# Nanobody variants against a PEGA domain-containing protein

The surface covered by this nanobody, on a PEGA domain-containing protein from Pseudomonadota, consisted mainly of β-strands and a short connecting loop. Hydrophobic side chains and an exposed glycine lay there among several charged residues.

Target sequence: MNKGVTLLLVTGAFIGSMLTEGCTQMPTEKQSVSDMRPQISFKADGNRAQSSRVIVDGLDMGVVSDFIDGKSAVRVLPGTHIVSVISDTGVLLTEKVYLGDGVSRSFIVK

Starting nanobody: EVQLVESGGGLVQPGGSLRLSCAASGFSLSSVLAIGWVRRAPGKGEELVAYIYIKYGITDYADSVKGRFTISADISKNTAYLQMNSLRVEDTAVYYCAKANLGSRGKFDHWGQGTLVTVSS

Structure prediction before any mutation:
Amino acid sequence: MNKGVTLLLVTGAFIGSMLTEGCTQMPTEKQSVSDMRPQISFKADGNRAQSSRVIVDGLDMGVVSDFIDGKSAVRVLPGTHIVSVISDTGVLLTEKVYLGDGVSRSFIVK
Amino acid sequence: EVQLVESGGGLVQPGGSLRLSCAASGFSLSSVLAIGWVRRAPGKGEELVAYIYIKYGITDYADSVKGRFTISADISKNTAYLQMNSLRVEDTAVYYCAKANLGSRGKFDHWGQGTLVTVSS
Repeated sequence: MNKGVTLLLVTGAFIGSMLTEGCTQMPTEKQSVSDMRPQISFKADGNRAQSSRVIVDGLDMGVVSDFIDGKSAVRVLPGTHIVSVISDTGVLLTEKVYLGDGVSRSFIVK
Repeated sequence: EVQLVESGGGLVQPGGSLRLSCAASGFSLSSVLAIGWVRRAPGKGEELVAYIYIKYGITDYADSVKGRFTISADISKNTAYLQMNSLRVEDTAVYYCAKANLGSRGKFDHWGQGTLVTVSS
């Protein structure tokens, strides 16, 4: 089949594979030490910040409250990423960052 | 029904330019989070080469195409574009247009059929 949506494209994008790592039971990501991929998490107070959408490289990863620093993180491939947090009223945060293997970066969402 | 139709691919020599179009129907571009261009070269995986956050106009590019490719969108024509300049042999690929909505959980939720770009001497 010659359709562009036939196969691996649905889950094969660099960003898509990061979501399979999203559920952790530990307060930190220490049980993932053998997984050297960069981690992104957030610090946020208030309902607006915590319910805002986390966007990495144009893809919606979930809500800020799913990825609170010390509890859970978005895993990404090493390299440069644009990390955005978008609320109903506008963009709360947009950062272009380089993230290497083993790096954990936390962003403050106000 | 939701459709994305790519056009503008073809054969071009190294150093040349092409402009790809992605015509949307069945929905308004103003309603999506992002439009992305993904390419698949023979024997290789997929590479997200460019994306645009439609509402906010925020764009970014893969390192391999920065400075050469420009993504844009014209809401009034319901069409996104990829301007490809200074093309190289390694840019040879099928180029797909894809859209992402809020809640898509890290994936594009609809794809076009692709348009072939061949860069060869």

Residues are numbered sequentially along each chain, without an antibody numbering scheme. At the start, the binder's CDR1 and CDR2 loops met around target Ile55 and Gly58, CDR2 extended to target Ile86 and Val91, and CDR3 ran beside target Leu59 and Asp60.

All structures were computer models, and every effect on binding was predicted from them rather than measured. Each round was compared with the parent, the best design up to that point.

## Round 1: Lys107Ser

The predicted outcome of Lys107Ser was a loss of binding, and the parent was retained. In CDR3, Lys107 had only grazed target Leu59, yet the serine variant could not be placed reliably on the target. So slight a contact did not explain the loss.

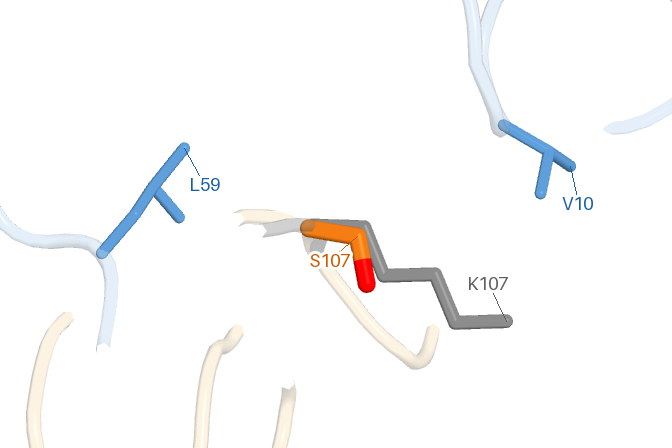
Lys107Ser on the parent's pose near target Val10 and Leu59, with the old side chain gray, the new one orange and target residues blue. These views use one predicted model apiece and draw its polar contacts as dashes; the discussion ignores those that don't recur across predictions.

## Round 2: Tyr53Ile, Arg105Gly and Lys107Thr

With Tyr53Ile, Arg105Gly and Lys107Thr together, predicted binding went up, and this variant became the parent. In CDR2, Tyr53 had touched target Ile55, Gly58 and Ser84, hydrogen bonding to Ser84 and the Gly58 backbone; isoleucine kept only the packing against Gly58. Gly105 preserved the backbone hydrogen bond to target Asp60, and Thr107 brushed target Leu59. The binder shifted, bringing its Leu33 against target Asp60. No single replacement could be credited.

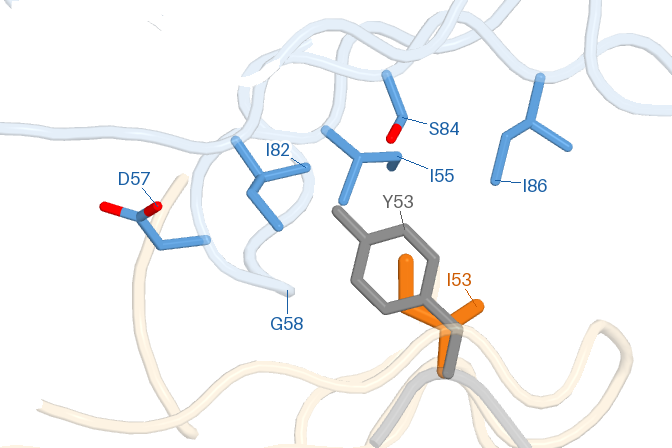
Tyr53Ile among target Ile55, Gly58 and Ser84.

## Round 3: Ala34Tyr

Modelled affinity after Ala34Tyr was greatly reduced, so alanine stayed. In CDR1, Ala34 had rested on target Gly58, and the tyrosine variant had no dependable binding pose. Glycine allows a close approach to the backbone, which probably left no room for a ring here.

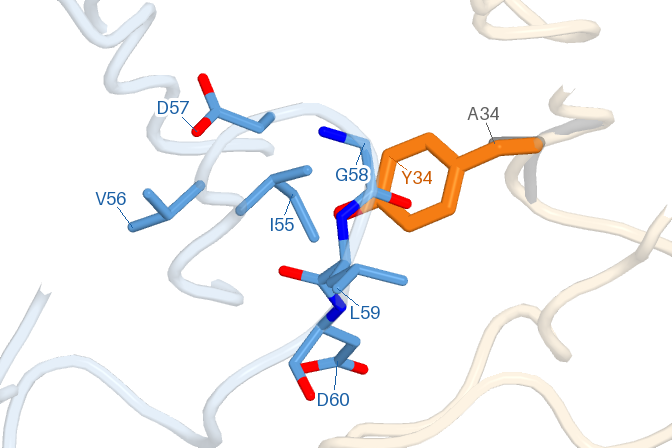
Ala34Tyr on the parent's pose, beside the target stretch from Ile55 to Asp60.

## Round 4: Phe108Gly

Phe108Gly brought a large predicted loss of binding and was dropped. The Phe108 ring in CDR3 had lain against target Leu59, and without it no convincing complex emerged. Glycine presumably both removed this hydrophobic contact and loosened the loop.

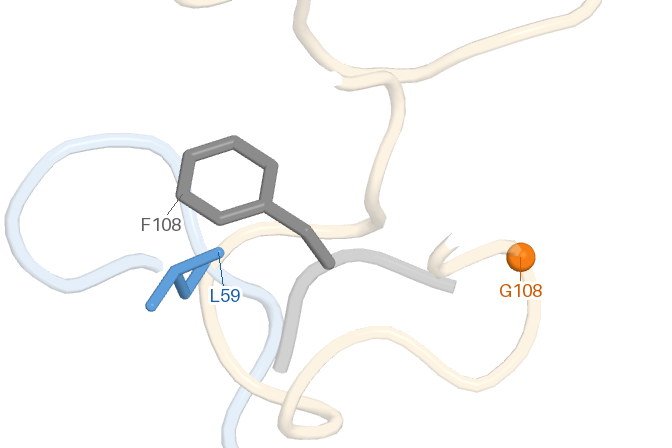
Phe108Gly on the parent's pose, next to target Leu59.

## Round 5: Gly105Arg

With Gly105Arg, which restored the starting residue, computed binding went up, giving a new parent. Either residue made the same backbone hydrogen bond to target Asp60, but the pose adjusted and binder Ile58 reached target Ile82. Arginine, being less flexible in its backbone than glycine, may have steadied CDR3. The gain in round 2 therefore probably came from position 53, position 107 or both.

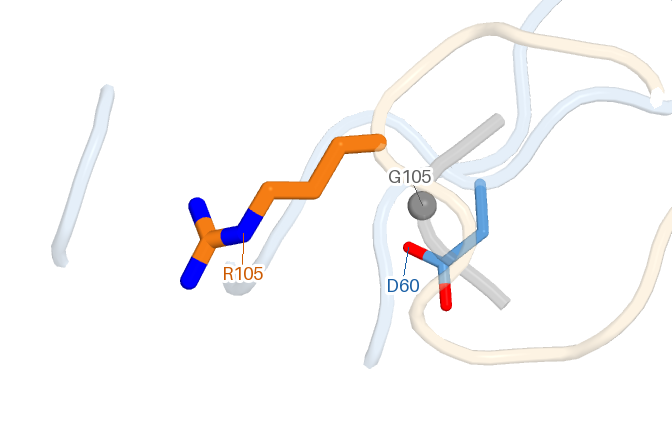
Gly105Arg beside target Asp60.

## Round 6: Leu33His

Predicted affinity after Leu33His was sharply reduced, and leucine was kept. In CDR1, Leu33 had nestled against target Ile55, Leu59 and Asp60, whereas the histidine variant found no reliable placement. A polar, rigid ring was likely a poor match for this largely hydrophobic patch.

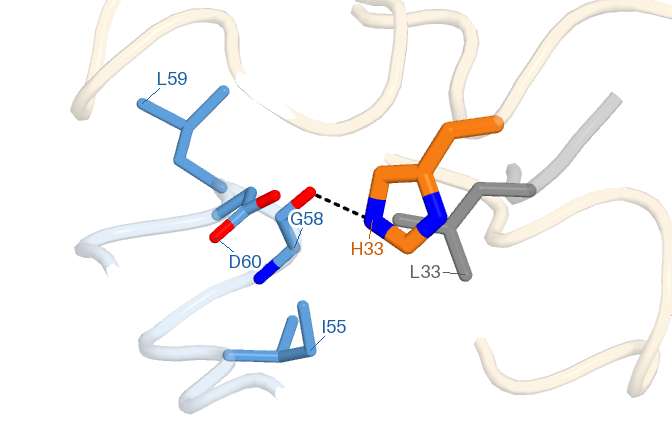
Leu33His with target Ile55, Gly58, Leu59 and Asp60.

## Round 7: Ile53Leu

The computed outcome of Ile53Leu was a loss of binding, leaving the parent in place. Leucine kept the contact with target Gly58 and added target Ile55 as the binder moved, so the contacts alone did not explain the loss. Isoleucine, which branches closer to the backbone, may have supported a more favorable pose.

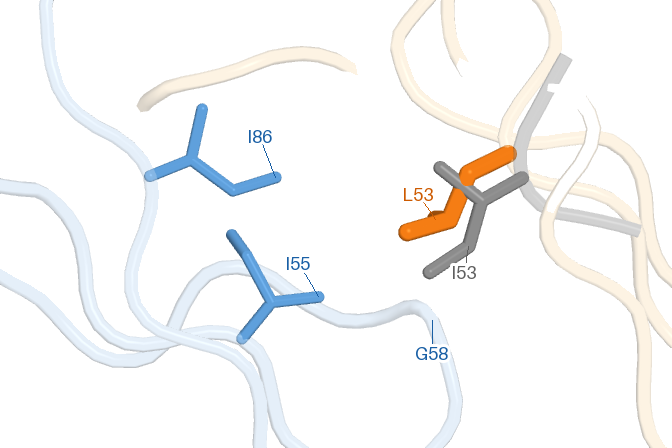
Ile53Leu near target Ile55, Gly58 and Ile86.

## Round 8: Tyr51Arg

With Tyr51Arg, predicted binding went down steeply, and the variant was set aside. In CDR2, Tyr51 had covered the target loop at Asp57 and Gly58. Although arginine could in principle pair with that aspartate, no trustworthy pose resulted, suggesting that ring packing mattered more than opposite charge.

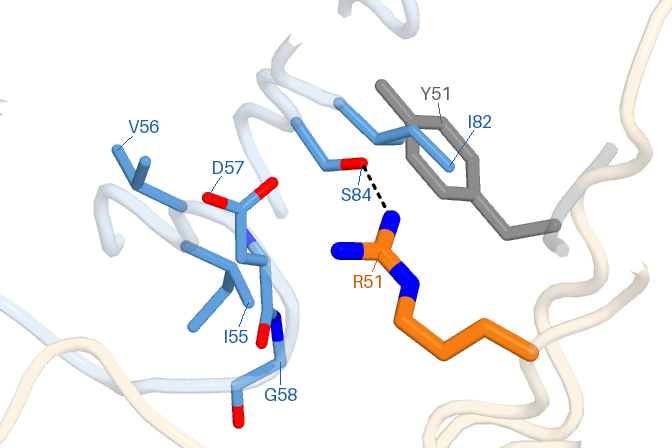
Tyr51Arg near target Asp57, Gly58 and Ile82.

## Round 9: Ile53Phe, Tyr56Phe and Phe108Tyr

Expected affinity after Ile53Phe, Tyr56Phe and Phe108Tyr was greatly reduced, and none was carried forward. In the parent, Ile53 had met target Gly58, Tyr56 had met target Ile86 and Val91, and Phe108 had met target Leu59. The variant's position on the target was uncertain. Crowding by Phe53 was one possible cause, but this round could not separate the replacements.

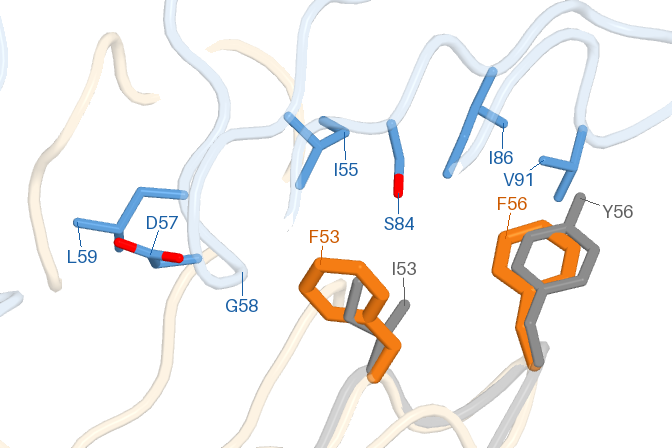
Ile53Phe and Tyr56Phe on the parent's pose, near target Gly58, Ile86 and Val91.

## Round 10: Phe108Tyr

Phe108Tyr alone produced no real change in predicted binding, so phenylalanine remained. Either ring leaned on target Leu59, and the added hydroxyl seemed to be tolerated. This pointed to position 53, position 56 or the combination as the source of the loss in round 9.

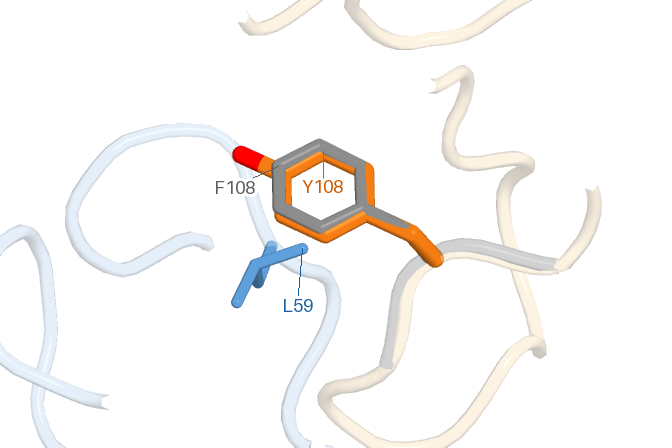
Phe108Tyr beside target Leu59, with the parent laid onto the variant's pose.

## Round 11: Leu33Ser and Gly103Asp

With Leu33Ser and Gly103Asp, modelled binding went far down, and both were discarded. Leu33 had contacted target Ile55, Leu59 and Asp60, while the Gly103 backbone had hydrogen bonded to that same aspartate. No credible pose remained. Serine offered less hydrophobic surface, and the new aspartate may have repelled target Asp60; either could have been responsible.

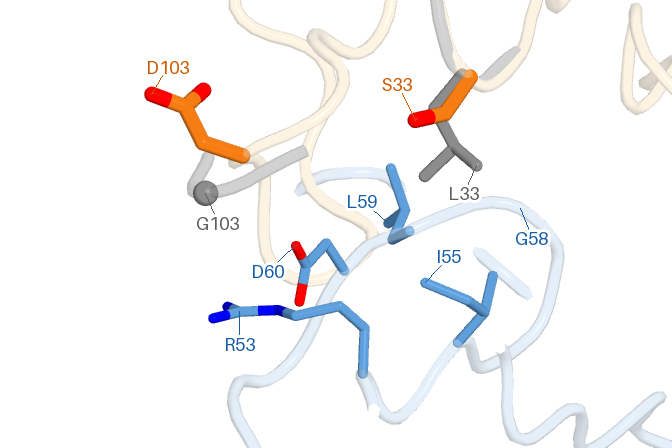
Leu33Ser and Gly103Asp on the parent's pose, near target Arg53, Ile55 and Asp60.

## Round 12: Leu102Lys

Predicted affinity after Leu102Lys was reduced, and the parent stood. Like leucine, this CDR3 lysine lay against target Arg53, but the binder moved and its Ile58 lost touch with target Ile82. Placing a positive charge beside arginine was a plausible cost.

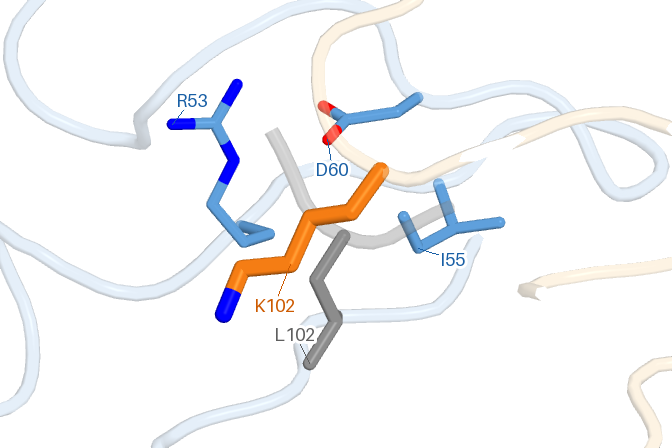
Leu102Lys with target Arg53, Ile55 and Asp60.

## Round 13: Phe108Thr

The outcome of Phe108Thr was a large loss of computed binding, and it was not kept. The ring that had covered target Leu59 was gone, and the binder had no well-defined pose. Together with the glycine and tyrosine variants, this suggested that position 108 needed a large, probably aromatic side chain.

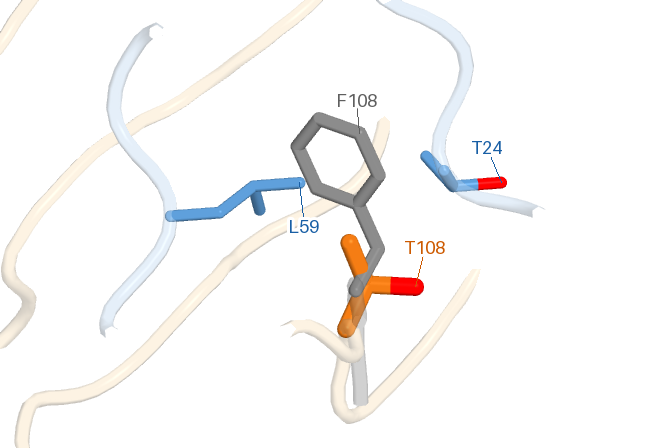
Phe108Thr on the parent's pose, with target Thr24 and Leu59.

## Round 14: Tyr51Phe and Tyr56Ile

With Tyr51Phe and Tyr56Ile, predicted binding went up, and both entered the parent. In a shifted pose, Phe51 stayed on target Asp57 and exchanged target Gly58 for Ile82. Ile56 touched target Ile86 and Val91, as tyrosine had. Losing the hydroxyl at position 51 may have suited the nonpolar Ile82, though this round alone could not assign the gain.

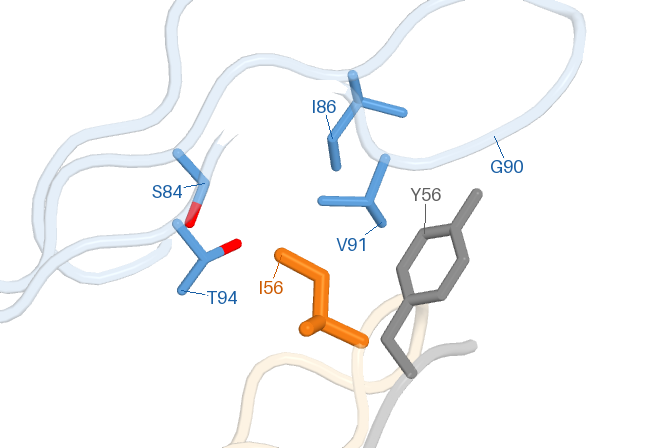
Tyr56Ile near target Ile86, Gly90 and Val91.

## Round 15: Leu102Ile

Modelled affinity after Leu102Ile was essentially unchanged, so leucine stayed. Despite some movement of the binder, both isomers rested against target Arg53. Set beside the lysine result, this implied that nonpolar character mattered more here than branching.

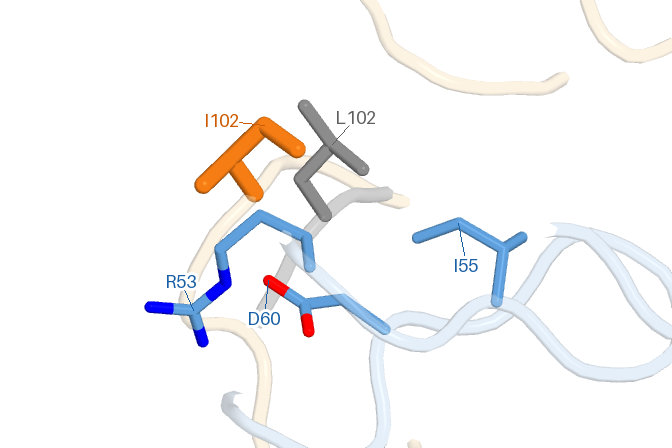
Leu102Ile with target Arg53, Ile55 and Asp60.

## Round 16: Phe51His

Phe51His led to a large predicted loss of binding and was rejected. Phe51 had spanned target Asp57 and Ile82, while the histidine variant could not be positioned with confidence. Aromatic character alone was apparently insufficient when the ring was smaller and more polar.

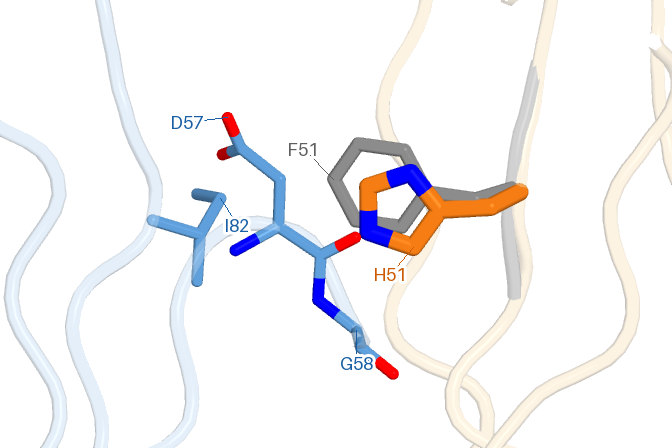
Phe51His on the parent's pose, near target Asp57, Gly58 and Ile82.

## Round 17: Ile56Tyr

With Ile56Tyr, a return to the starting residue, computed binding went up, and the variant became the parent. Tyrosine kept target Ile86 and Val91 and also reached target Gly90, probably thanks to its broad ring. As the pose adjusted, binder Phe51 came against target Gly58. This design differed from that of round 5 only by Tyr51Phe, which marked that replacement as the useful part of round 14.

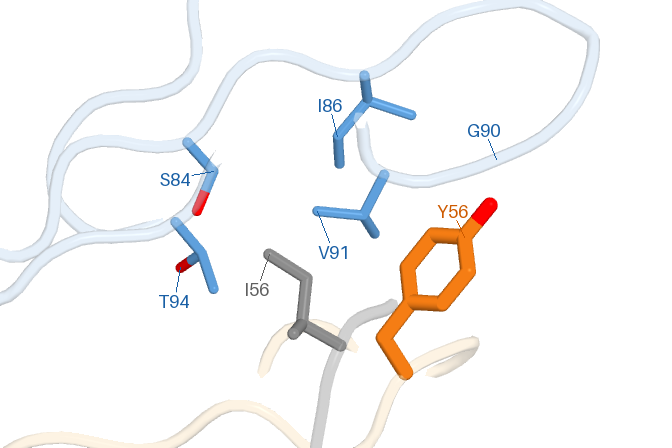
Ile56Tyr near target Ile86, Gly90 and Val91.

## Round 18: Phe51Pro and Tyr56Phe

Predicted affinity after Phe51Pro and Tyr56Phe was reduced, and neither was adopted. Pro51 held target Asp57 but lost Gly58 and Ile82, whereas Phe56 kept the tyrosine's partners. Binder Ile53 slid from target Gly58 to target Ile55 and Ile86, and binder Ile58 met target Ile82. The contacts made position 51 the likelier cause, although it was not tested alone.

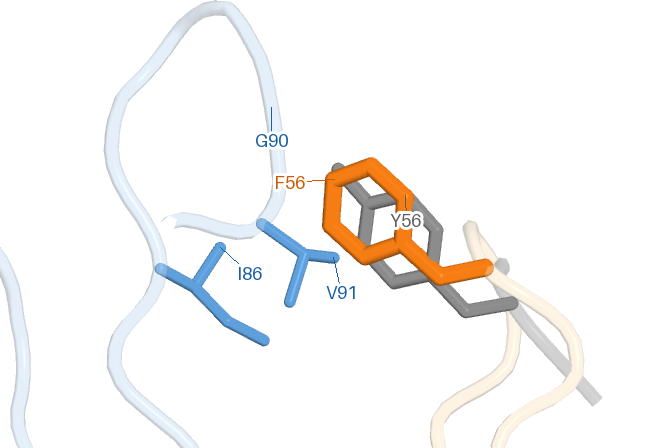
Tyr56Phe with target Ile86, Gly90 and Val91.

## Round 19: Phe51Tyr, Arg105Pro and Thr107Ser

The predicted outcome of Phe51Tyr, Arg105Pro and Thr107Ser was a large loss of binding, so the parent was retained. In the altered pose, Tyr51 touched target Asp57 and Gly58 but not Ile82. Pro105, lacking an amide hydrogen, lost the backbone bond to target Asp60 and only skimmed target Arg53, Asp60 and Met61. Thr107 had rested on target Gly4, whereas serine merely brushed target Leu59. The missing hydrogen bond was a likely contributor, but any of the replacements could have mattered.

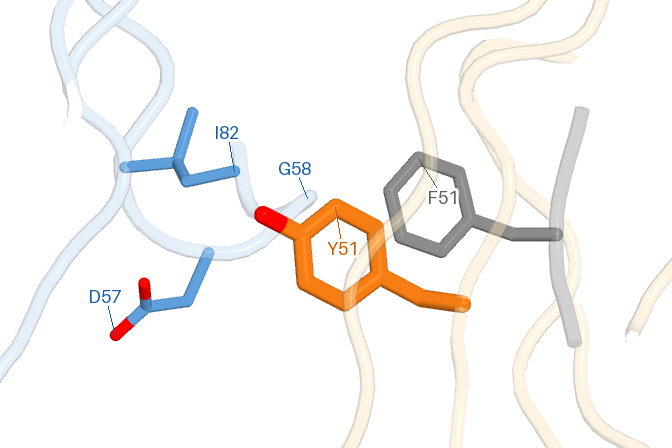
Phe51Tyr with target Asp57, Gly58 and Ile82.

## The best design

The round 17 variant ranked highest, with far better predicted binding than the start. It differed from the start by Tyr51Phe, Tyr53Ile and Lys107Thr.

Final nanobody: EVQLVESGGGLVQPGGSLRLSCAASGFSLSSVLAIGWVRRAPGKGEELVAFIIIKYGITDYADSVKGRFTISADISKNTAYLQMNSLRVEDTAVYYCAKANLGSRGTFDHWGQGTLVTVSS

In its confidently modelled interface, the binder's own Asp60 touched target Ile82 and formed a salt bridge with target Lys96, which also lay near the like-charged binder Lys66. Binder Thr107 and framework Trp111 met a target helix at Gly4 and Lys3, respectively.

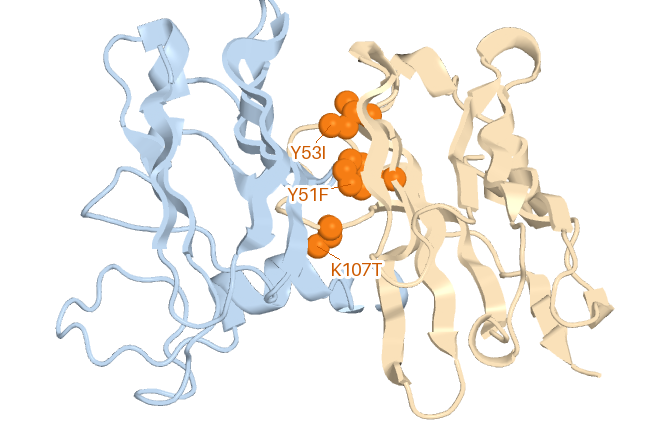
The final complex, with the target pale blue, the binder pale orange and side chains that differ from the start as orange spheres.

## What this target wants from a binder

The predictions favored close, nonpolar packing around target Ile55, Gly58 and Leu59. On the binder, that meant leucine at 33, a small alanine at 34, phenylalanine at 51, isoleucine rather than leucine at 53, and phenylalanine or tyrosine at 108. They also favored tyrosine at 56 over target Ile86, Gly90 and Val91, and leucine or isoleucine at 102 against target Arg53. The backbone of binder Gly103, Arg105 and Gly106 held target Asp60, with arginine preferred to glycine at 105. Thr107 was carried along, but its contribution was never isolated.

The predictions disfavored a bulky ring at 34, histidine at 33 or 51, positive charge at 51 or 102, small residues at 108, and serine in place of lysine at 107. Aspartate at 103 and proline at 51 or 105 also looked unfavorable, though they were tried only in combinations.